The target is an Rrf2 family transcriptional regulator from Pseudomonas.

Target sequence: MIDLRFSSSLQIMLSLAQAERMGITRVTSSDLATSLGTNPSFLRQMLVPLTQGGLISSTMGQHGGSRLNRPAEEISLRDILQAAISGKSIFKARCDYPTQCLVSWNFDSYFTRLAHDIDETVLQRLGQQTLAEALGEIDAIDQARPDPSKTCSDRAT

Starting binder: MSGKEEILRLAEEAKKAKTRREFYRLMREAWAVAEEYGMEDEWFEMLDEVMRAFRENFKRRNQ

Folding the sequences together gives this model.
């Protein structure tokens, strides 16, 4: 099963960075859930590790909401991944009792080393980009998209 | 001028903004007005159209 924790966490963080750009001082869980097209229970599950990792601040109550805990320029994509998975490895071996076959007996040691090397590579790449830079890439993607009004013969303004 | 009139004025100005910097400045001003007058929900209802119009106008000017 594909793990959506990182992509969902990154989408939440980008949404909060956009809200900050718009001057919005609080983004409720309901507004976030609506914007992301998800239910509040799943959103809450994603918000908890981001809060515990120090990336967002959340307040409860009638005027509660979420916001970034520090500037988007100071948050790397590595920070987001590490918070989203609570510092665990990106890949996990099965925790089954191994048989004495060559592969089964030695797989845990092999995979632990492989997973560590992959984790280091992923964290290095994600550490090269900030949340602010990721939002800027979204601006560039949007700018490059075709304008539907330019392509239709029955265009309306 | 009422809060609604000011928000509508800022929304029209934002749609015509010539830079992203100007756009977001106007959007922050509109939010501040909405917050002052308790009109956050009304402003949220307008956001999609304001953002869409700005993005289309900005693309046209820079294409």
């Amino acid at each position: 099963m594909i793990d959506l924790r990182f992509s969902s966490s990154l989408q939440i963080m980008l949404s909060l960075a956009q809200a900050e750009r718009m001057g919005i001082t609080r983004v409720t869980s309901s507004d976030l859930a609506t914007s992301l097209g998800t239910n509040p229970s799943f959103l809450r599950q994603m918000l908890v590790p981001l809060t515990q990792g120090g990336l967002i601040s959340s307040t409860m109550g009638q005027h509660g909401g979420s916001r970034l805990n520090r500037p988007a320029e100071e948050i790397s994509l590595r920070d987001i991944l590490q918070a989203a998975i609570s510092g665990k490895s990106i890949f996990k071996a099965r925790c089954d009792y191994p048989t004495q076959c060559l592969v089964s007996w030695n797989f845990d040691s092999y995979f632990t080393r492989l997973a560590h090397d992959i984790d280091e590579t992923v964290l290095q790449r994600l550490g090269q980009q900030t949340l602010a830079e990721a939002l800027g890439e979204i601006d560039a993607i949007d700018q490059a998209r075709p304008d539907p009004s330019k392509t239709c013969s029955d265009r309306a303004t | 001028m009422s809060g609604k009139e000011e928000i509508l004025r800022l929304a029209e100005e934002a749609k015509k903004a010539k830079t992203r910097r100007e756009f977001y400045r106007l959007m922050r001003e509109a939010w501040a007005v909405a917050e002052e007058y308790g009109m956050e929900d009304e402003w949220f209802e307008m956001l999609d159209e304001v953002m869409r119009a700005f993005r289309e106008n900005f693309k046209r000017r820079n294409q």

All structures and binding changes here are computed predictions, not experimental observations.

The first step makes the substitutions L47Y and Q63H. The binder's Leu47 rests against the target's Met22, while its Gln63 has no lasting contact. The variant is predicted to bind far worse, and the starting design remains the running best. No reliable complex emerges, perhaps because tyrosine is too bulky for the space beside Met22.

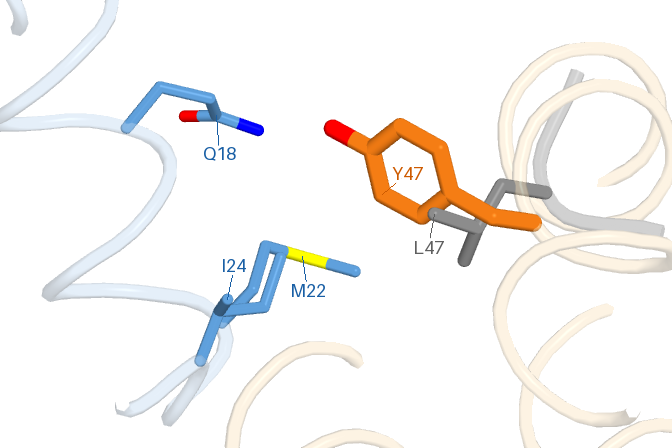
L47Y near the target's Gln18, Met22 and Ile24, with the old side chain gray, the new one orange and target residues blue. Each close-up shows one of several predicted models, with close polar atoms joined by dashes; the discussion ignores those that don't recur across predictions.

Next come W31M and K59R. In the binder's second helix, Trp31 touches the target's Gly23 and Ile24 and hydrogen-bonds to the Gly23 backbone. In the third, Lys59 touches the target's Asp142 and Gln143 and hydrogen-bonds to the Asp142 backbone. The modelled interface improves, and both substitutions are carried forward. Met31 keeps only the Gly23 contact, but Arg59 adds a salt bridge to Asp142, a hydrogen bond to the target's Arg145 backbone and contact with its Pro148. Arginine's branched, charged tip can serve several partners at once, which may explain the gain, though neither substitution is tried alone.

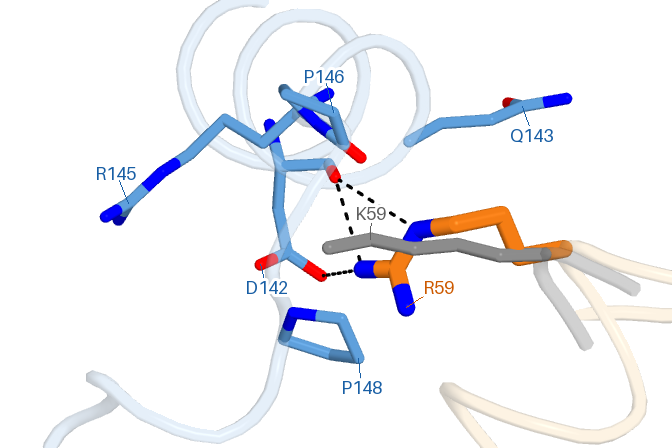
K59R with the target's Asp142, Gln143, Arg145 and Pro148.

F44L, R55Y and F58R all fall in the binder's third helix. Phe44 leans on the target's Ile24, Arg55 forms a salt bridge with its Asp142, and Phe58 meets its Gln143. Predicted binding is much weaker, with no dependable placement for the binder. Losing the charge opposite Asp142 is one plausible cause.

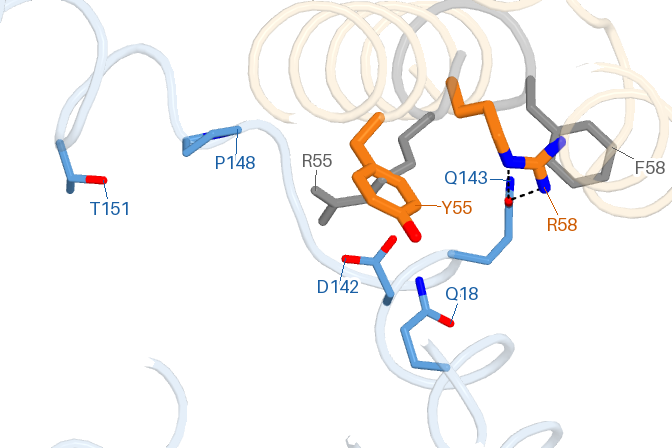
R55Y and F58R near the target's Asp142, Gln143 and Pro148.

F23Q and R55N replace a binder phenylalanine that grazes the target's Met22 and the arginine paired with its Asp142. The modelled interface deteriorates sharply, leaving the binding mode unresolved. Asparagine is short and neutral, so it cannot reproduce the salt bridge, and glutamine may disturb the greasy surroundings of Met22.

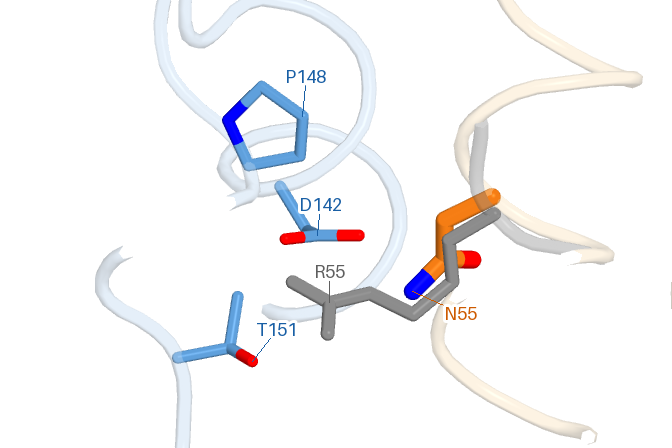
R55N, laid onto the earlier pose, near the target's Asp142 and Pro148.

The following step pairs F44Q with R59F. The binder's Phe44 covers the target's Ile24, and Arg59 engages the target's Asp142, Arg145 and Pro148. This design is predicted to bind far more weakly and has no convincing pose. Both swaps look mismatched, putting a polar amide against isoleucine and a nonpolar ring against aspartate.

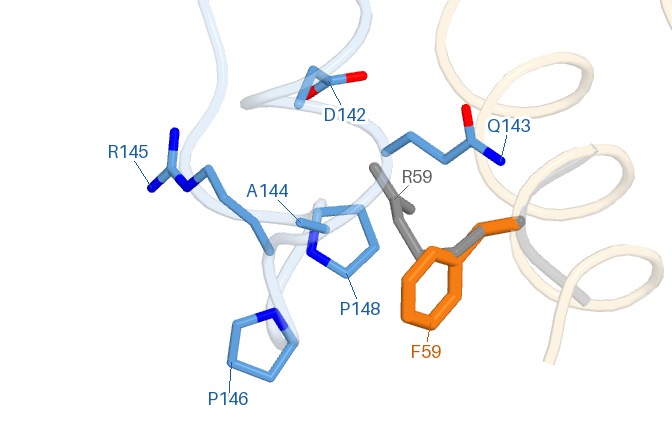
R59F, laid onto the earlier pose, near the target's Asp142, Arg145 and Pro148.

E36K, F44L and M51D arrive together. The binder's Glu36 makes no steady contact, Phe44 touches the target's Ile24, and Met51 touches its Met22. The result is predicted to bind better and becomes the running best. Lys36 stays clear of the target, while Leu44 and Asp51 keep their predecessors' partners. The binder's Phe23 and Leu47 now settle against Met22, so tighter packing there may help, although the contacts do not show which substitution is responsible.

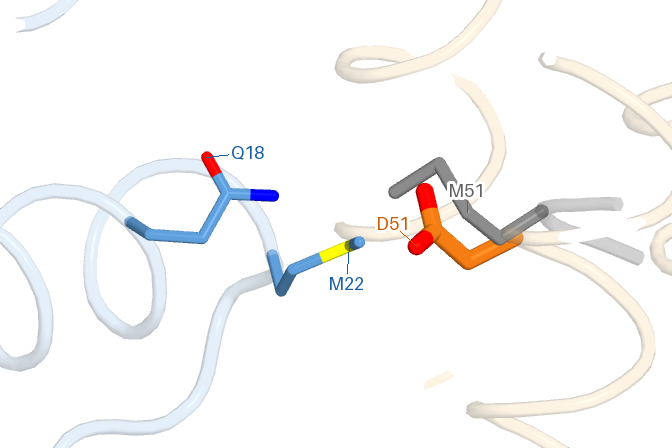
M51D beside the target's Gln18 and Met22.

R20E and R60P act on two binder arginines. Arg20 lies against the target's Asp139 and hydrogen-bonds to its backbone, whereas Arg60 only brushes the target's Asp147. Predicted binding falls steeply, and the binder cannot be placed with confidence. Glutamate would probably repel Asp139, and proline tends to break helices.

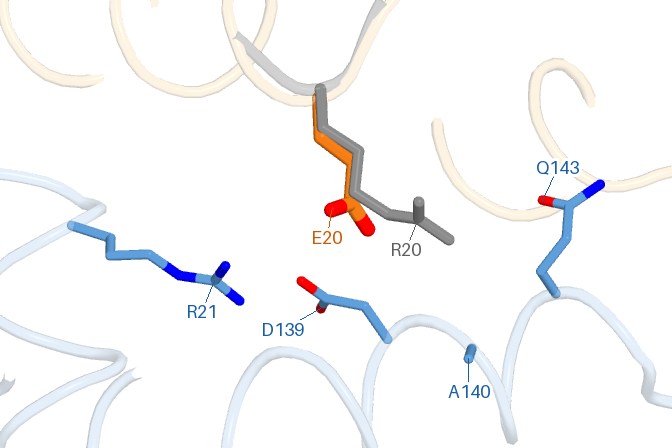
R20E, laid onto the earlier pose, near the target's Arg21, Asp139 and Gln143.

With R55Q and R59I, the step changes both binder residues that form salt bridges to the target's Asp142. Arg59 also bonds to that residue's backbone and touches the target's Gln143. The variant is predicted to bind much worse, without a trustworthy pose. The likely reason is that neither replacement offers the aspartate a positive charge.

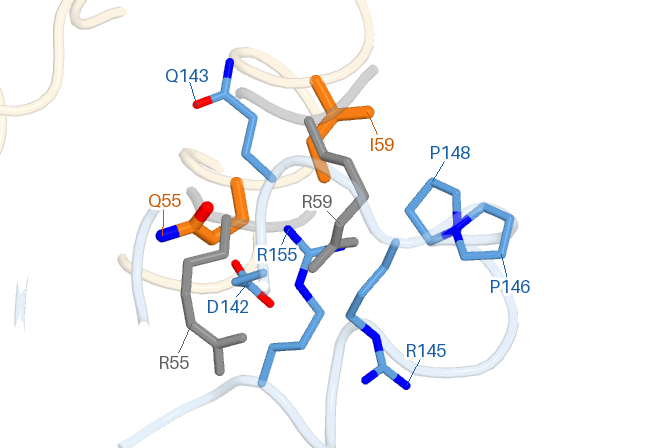
R59I and R55Q around the target's Asp142, Gln143 and Arg145.

L47M and R59F alter the binder's leucine beside the target's Met22 and, again, the arginine at its Asp142 and Gln143. The modelled interface deteriorates greatly. Met47 reaches both Met22 and the target's Ile24, but the binder's Phe23 loses Met22, and Phe59 touches only the target's Pro148. The new nonpolar contacts seem a poor trade for a salt bridge and a hydrogen bond.

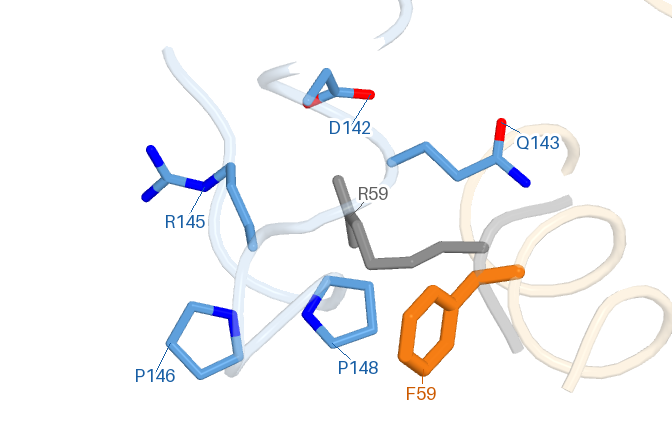
R59F with the target's Asp142, Gln143 and Pro148.

Y24V and R28V sit a turn apart in the binder's second helix. Tyr24 hydrogen-bonds to the target's Gln18 and Arg21 and also contacts its Met22. Arg28 bonds to the Arg21 backbone and touches the target's Gly23. The pair is predicted to bind far more weakly, and no clear complex forms. Valine's short side chain makes no hydrogen bonds and suits helices poorly, and either could matter.

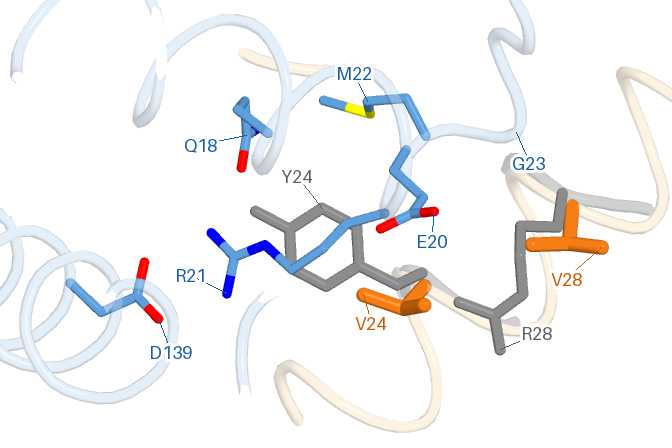
Y24V and R28V, laid onto the earlier pose, near the target's Gln18, Arg21, Met22 and Gly23.

Another step combines F23Y, L47E and R55E. The binder's Phe23 and Leu47 both press on the target's Met22, and Arg55 pairs with its Asp142. Predicted binding is much worse and the pose is uncertain. Two sites plausibly suffer at once, with polar groups added around methionine and a negative charge facing aspartate.

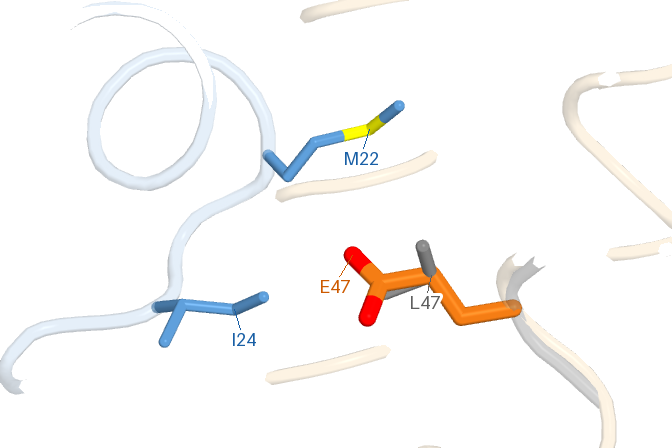
L47E, laid onto the earlier pose, beside the target's Met22 and Ile24.

R20Y and D51S change the binder's contacts with the target's Asp139 and Met22, respectively. The modelled interface deteriorates markedly. Tyr20 touches Asp139 and the target's Gln143 and hydrogen-bonds to its Asp142, while Ser51 hardly reaches Met22. The whole binder shifts, separating its Tyr24 from the target's Gln18 and its Arg28 from the target's Gly23. Those losses may outweigh the new bond.

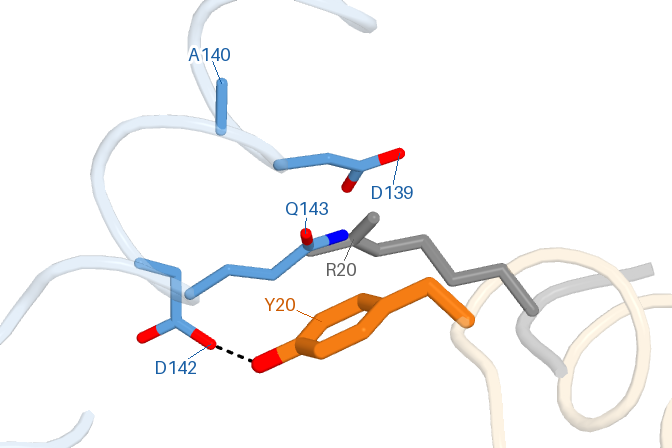
R20Y among the target's Asp139, Asp142 and Gln143.

Then come L47V and F58L, at binder residues that touch the target's Met22 and Gln143, respectively. This design is predicted to bind more tightly and takes over as the running best. Val47 still meets Met22, and Leu58 keeps Gln143 while adding a hydrogen bond to it through the binder's backbone. Smaller nonpolar side chains may let the helix seat more closely, though their separate contributions are unknown.

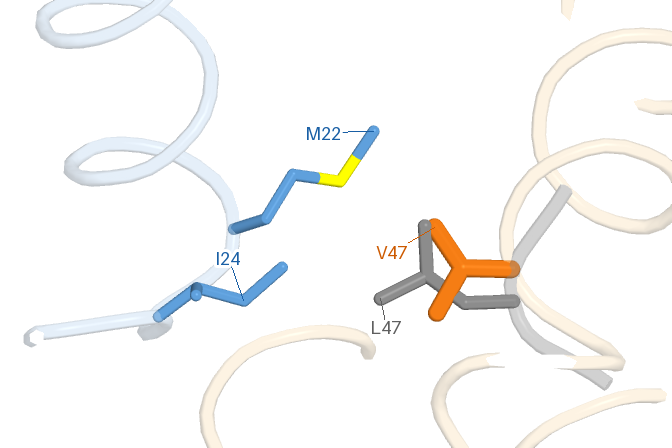
L47V beside the target's Met22 and Ile24.

L58W and R60L replace that new leucine at the target's Gln143 and a binder arginine that now forms a salt bridge with the target's Asp147. Predicted binding weakens greatly. Trp58 still touches and hydrogen-bonds to Gln143, but Leu60 has no steady partner. The missing salt bridge is a likely cost, and tryptophan's bulk may add to it.

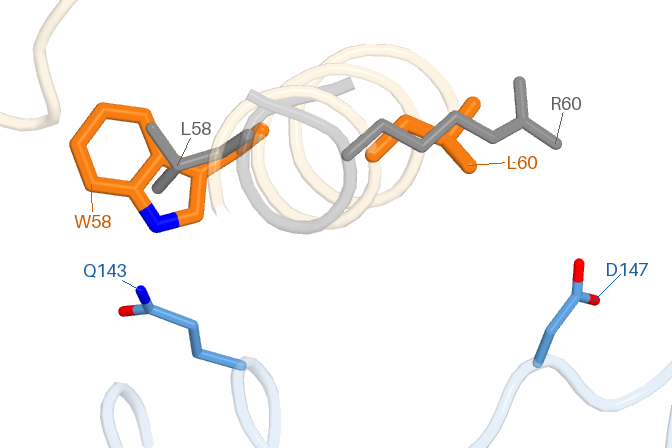
L58W and R60L with the target's Gln143 and Asp147.

F23N and L44F involve the binder's Phe23, against the target's Met22, and Leu44, against its Ile24. The variant is predicted to bind far worse and finds no reliable pose. Since earlier designs dock with Phe44, suspicion falls more on Asn23, which puts a small polar group where a ring stood.

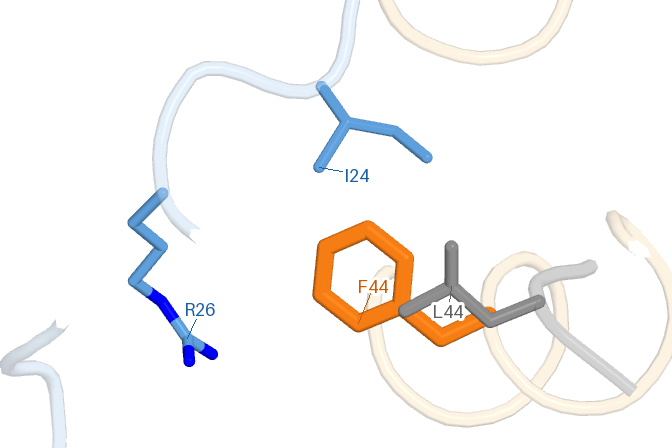
L44F near the target's Ile24 and Arg26.

M27Y, R55K and L58T change the binder's partners for the target's Met22, Asp142 and Gln143, in that order. The modelled interface deteriorates severely, with no credible docking. Tyrosine could crowd Met22, threonine offers less nonpolar surface, and lysine keeps the charge but lacks arginine's forked tip. Any of these could contribute.

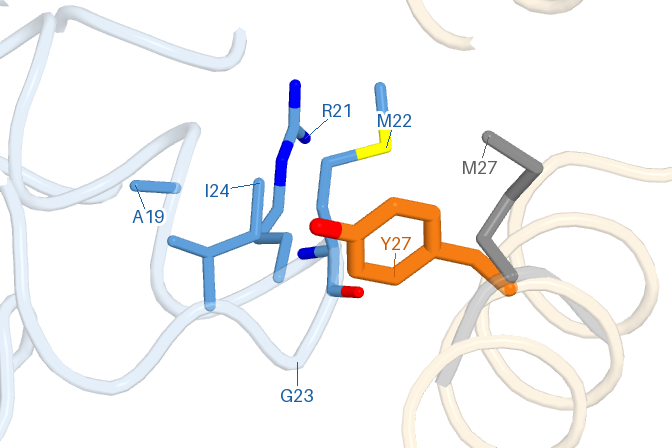
M27Y, laid onto the earlier pose, near the target's Arg21, Met22 and Gly23.

The overall best design carries W31M, E36K, F44L, L47V, M51D, F58L and K59R. It has a confidently modelled interface and is predicted to bind far better than the starting binder.

Final binder: MSGKEEILRLAEEAKKAKTRREFYRLMREAMAVAEKYGMEDEWLEMVDEVDRAFRENLRRRNQ

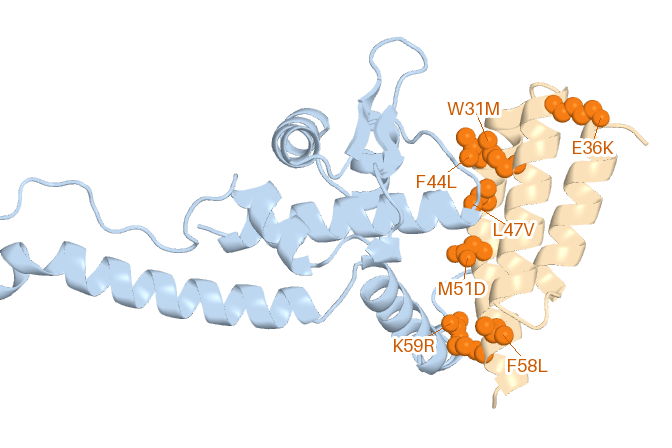
The final complex, with the target pale blue, the binder pale orange and the side chains that differ from the start as orange spheres.

The predictions favor a binder that holds two patches, although every step changes several residues, so individual preferences remain inferences. At the first patch, the target's Met22, Gly23 and Ile24 call for mostly nonpolar cover from the binder's Phe23, Met27, Met31, Leu44 and Val47, with Asp51 tolerated alongside. The binder's Tyr24 and Arg28 supply hydrogen bonds to the target's Gln18 and Arg21.

At the acidic second patch, the predictions favor arginines on the binder: Arg20 for the target's Asp139, Arg55 and Arg59 for its Asp142, and Arg60 for its Asp147. A medium-sized nonpolar residue such as the binder's Leu58 suits the target's Gln143. The binder's Glu56 still lies near the like-charged Asp147, a possible weakness that goes untested.

The changes to avoid, by these predictions, are replacing those arginines, adding polarity at binder position 23, putting large or charged side chains at position 47, and giving up the hydrogen bonds at positions 24 and 28.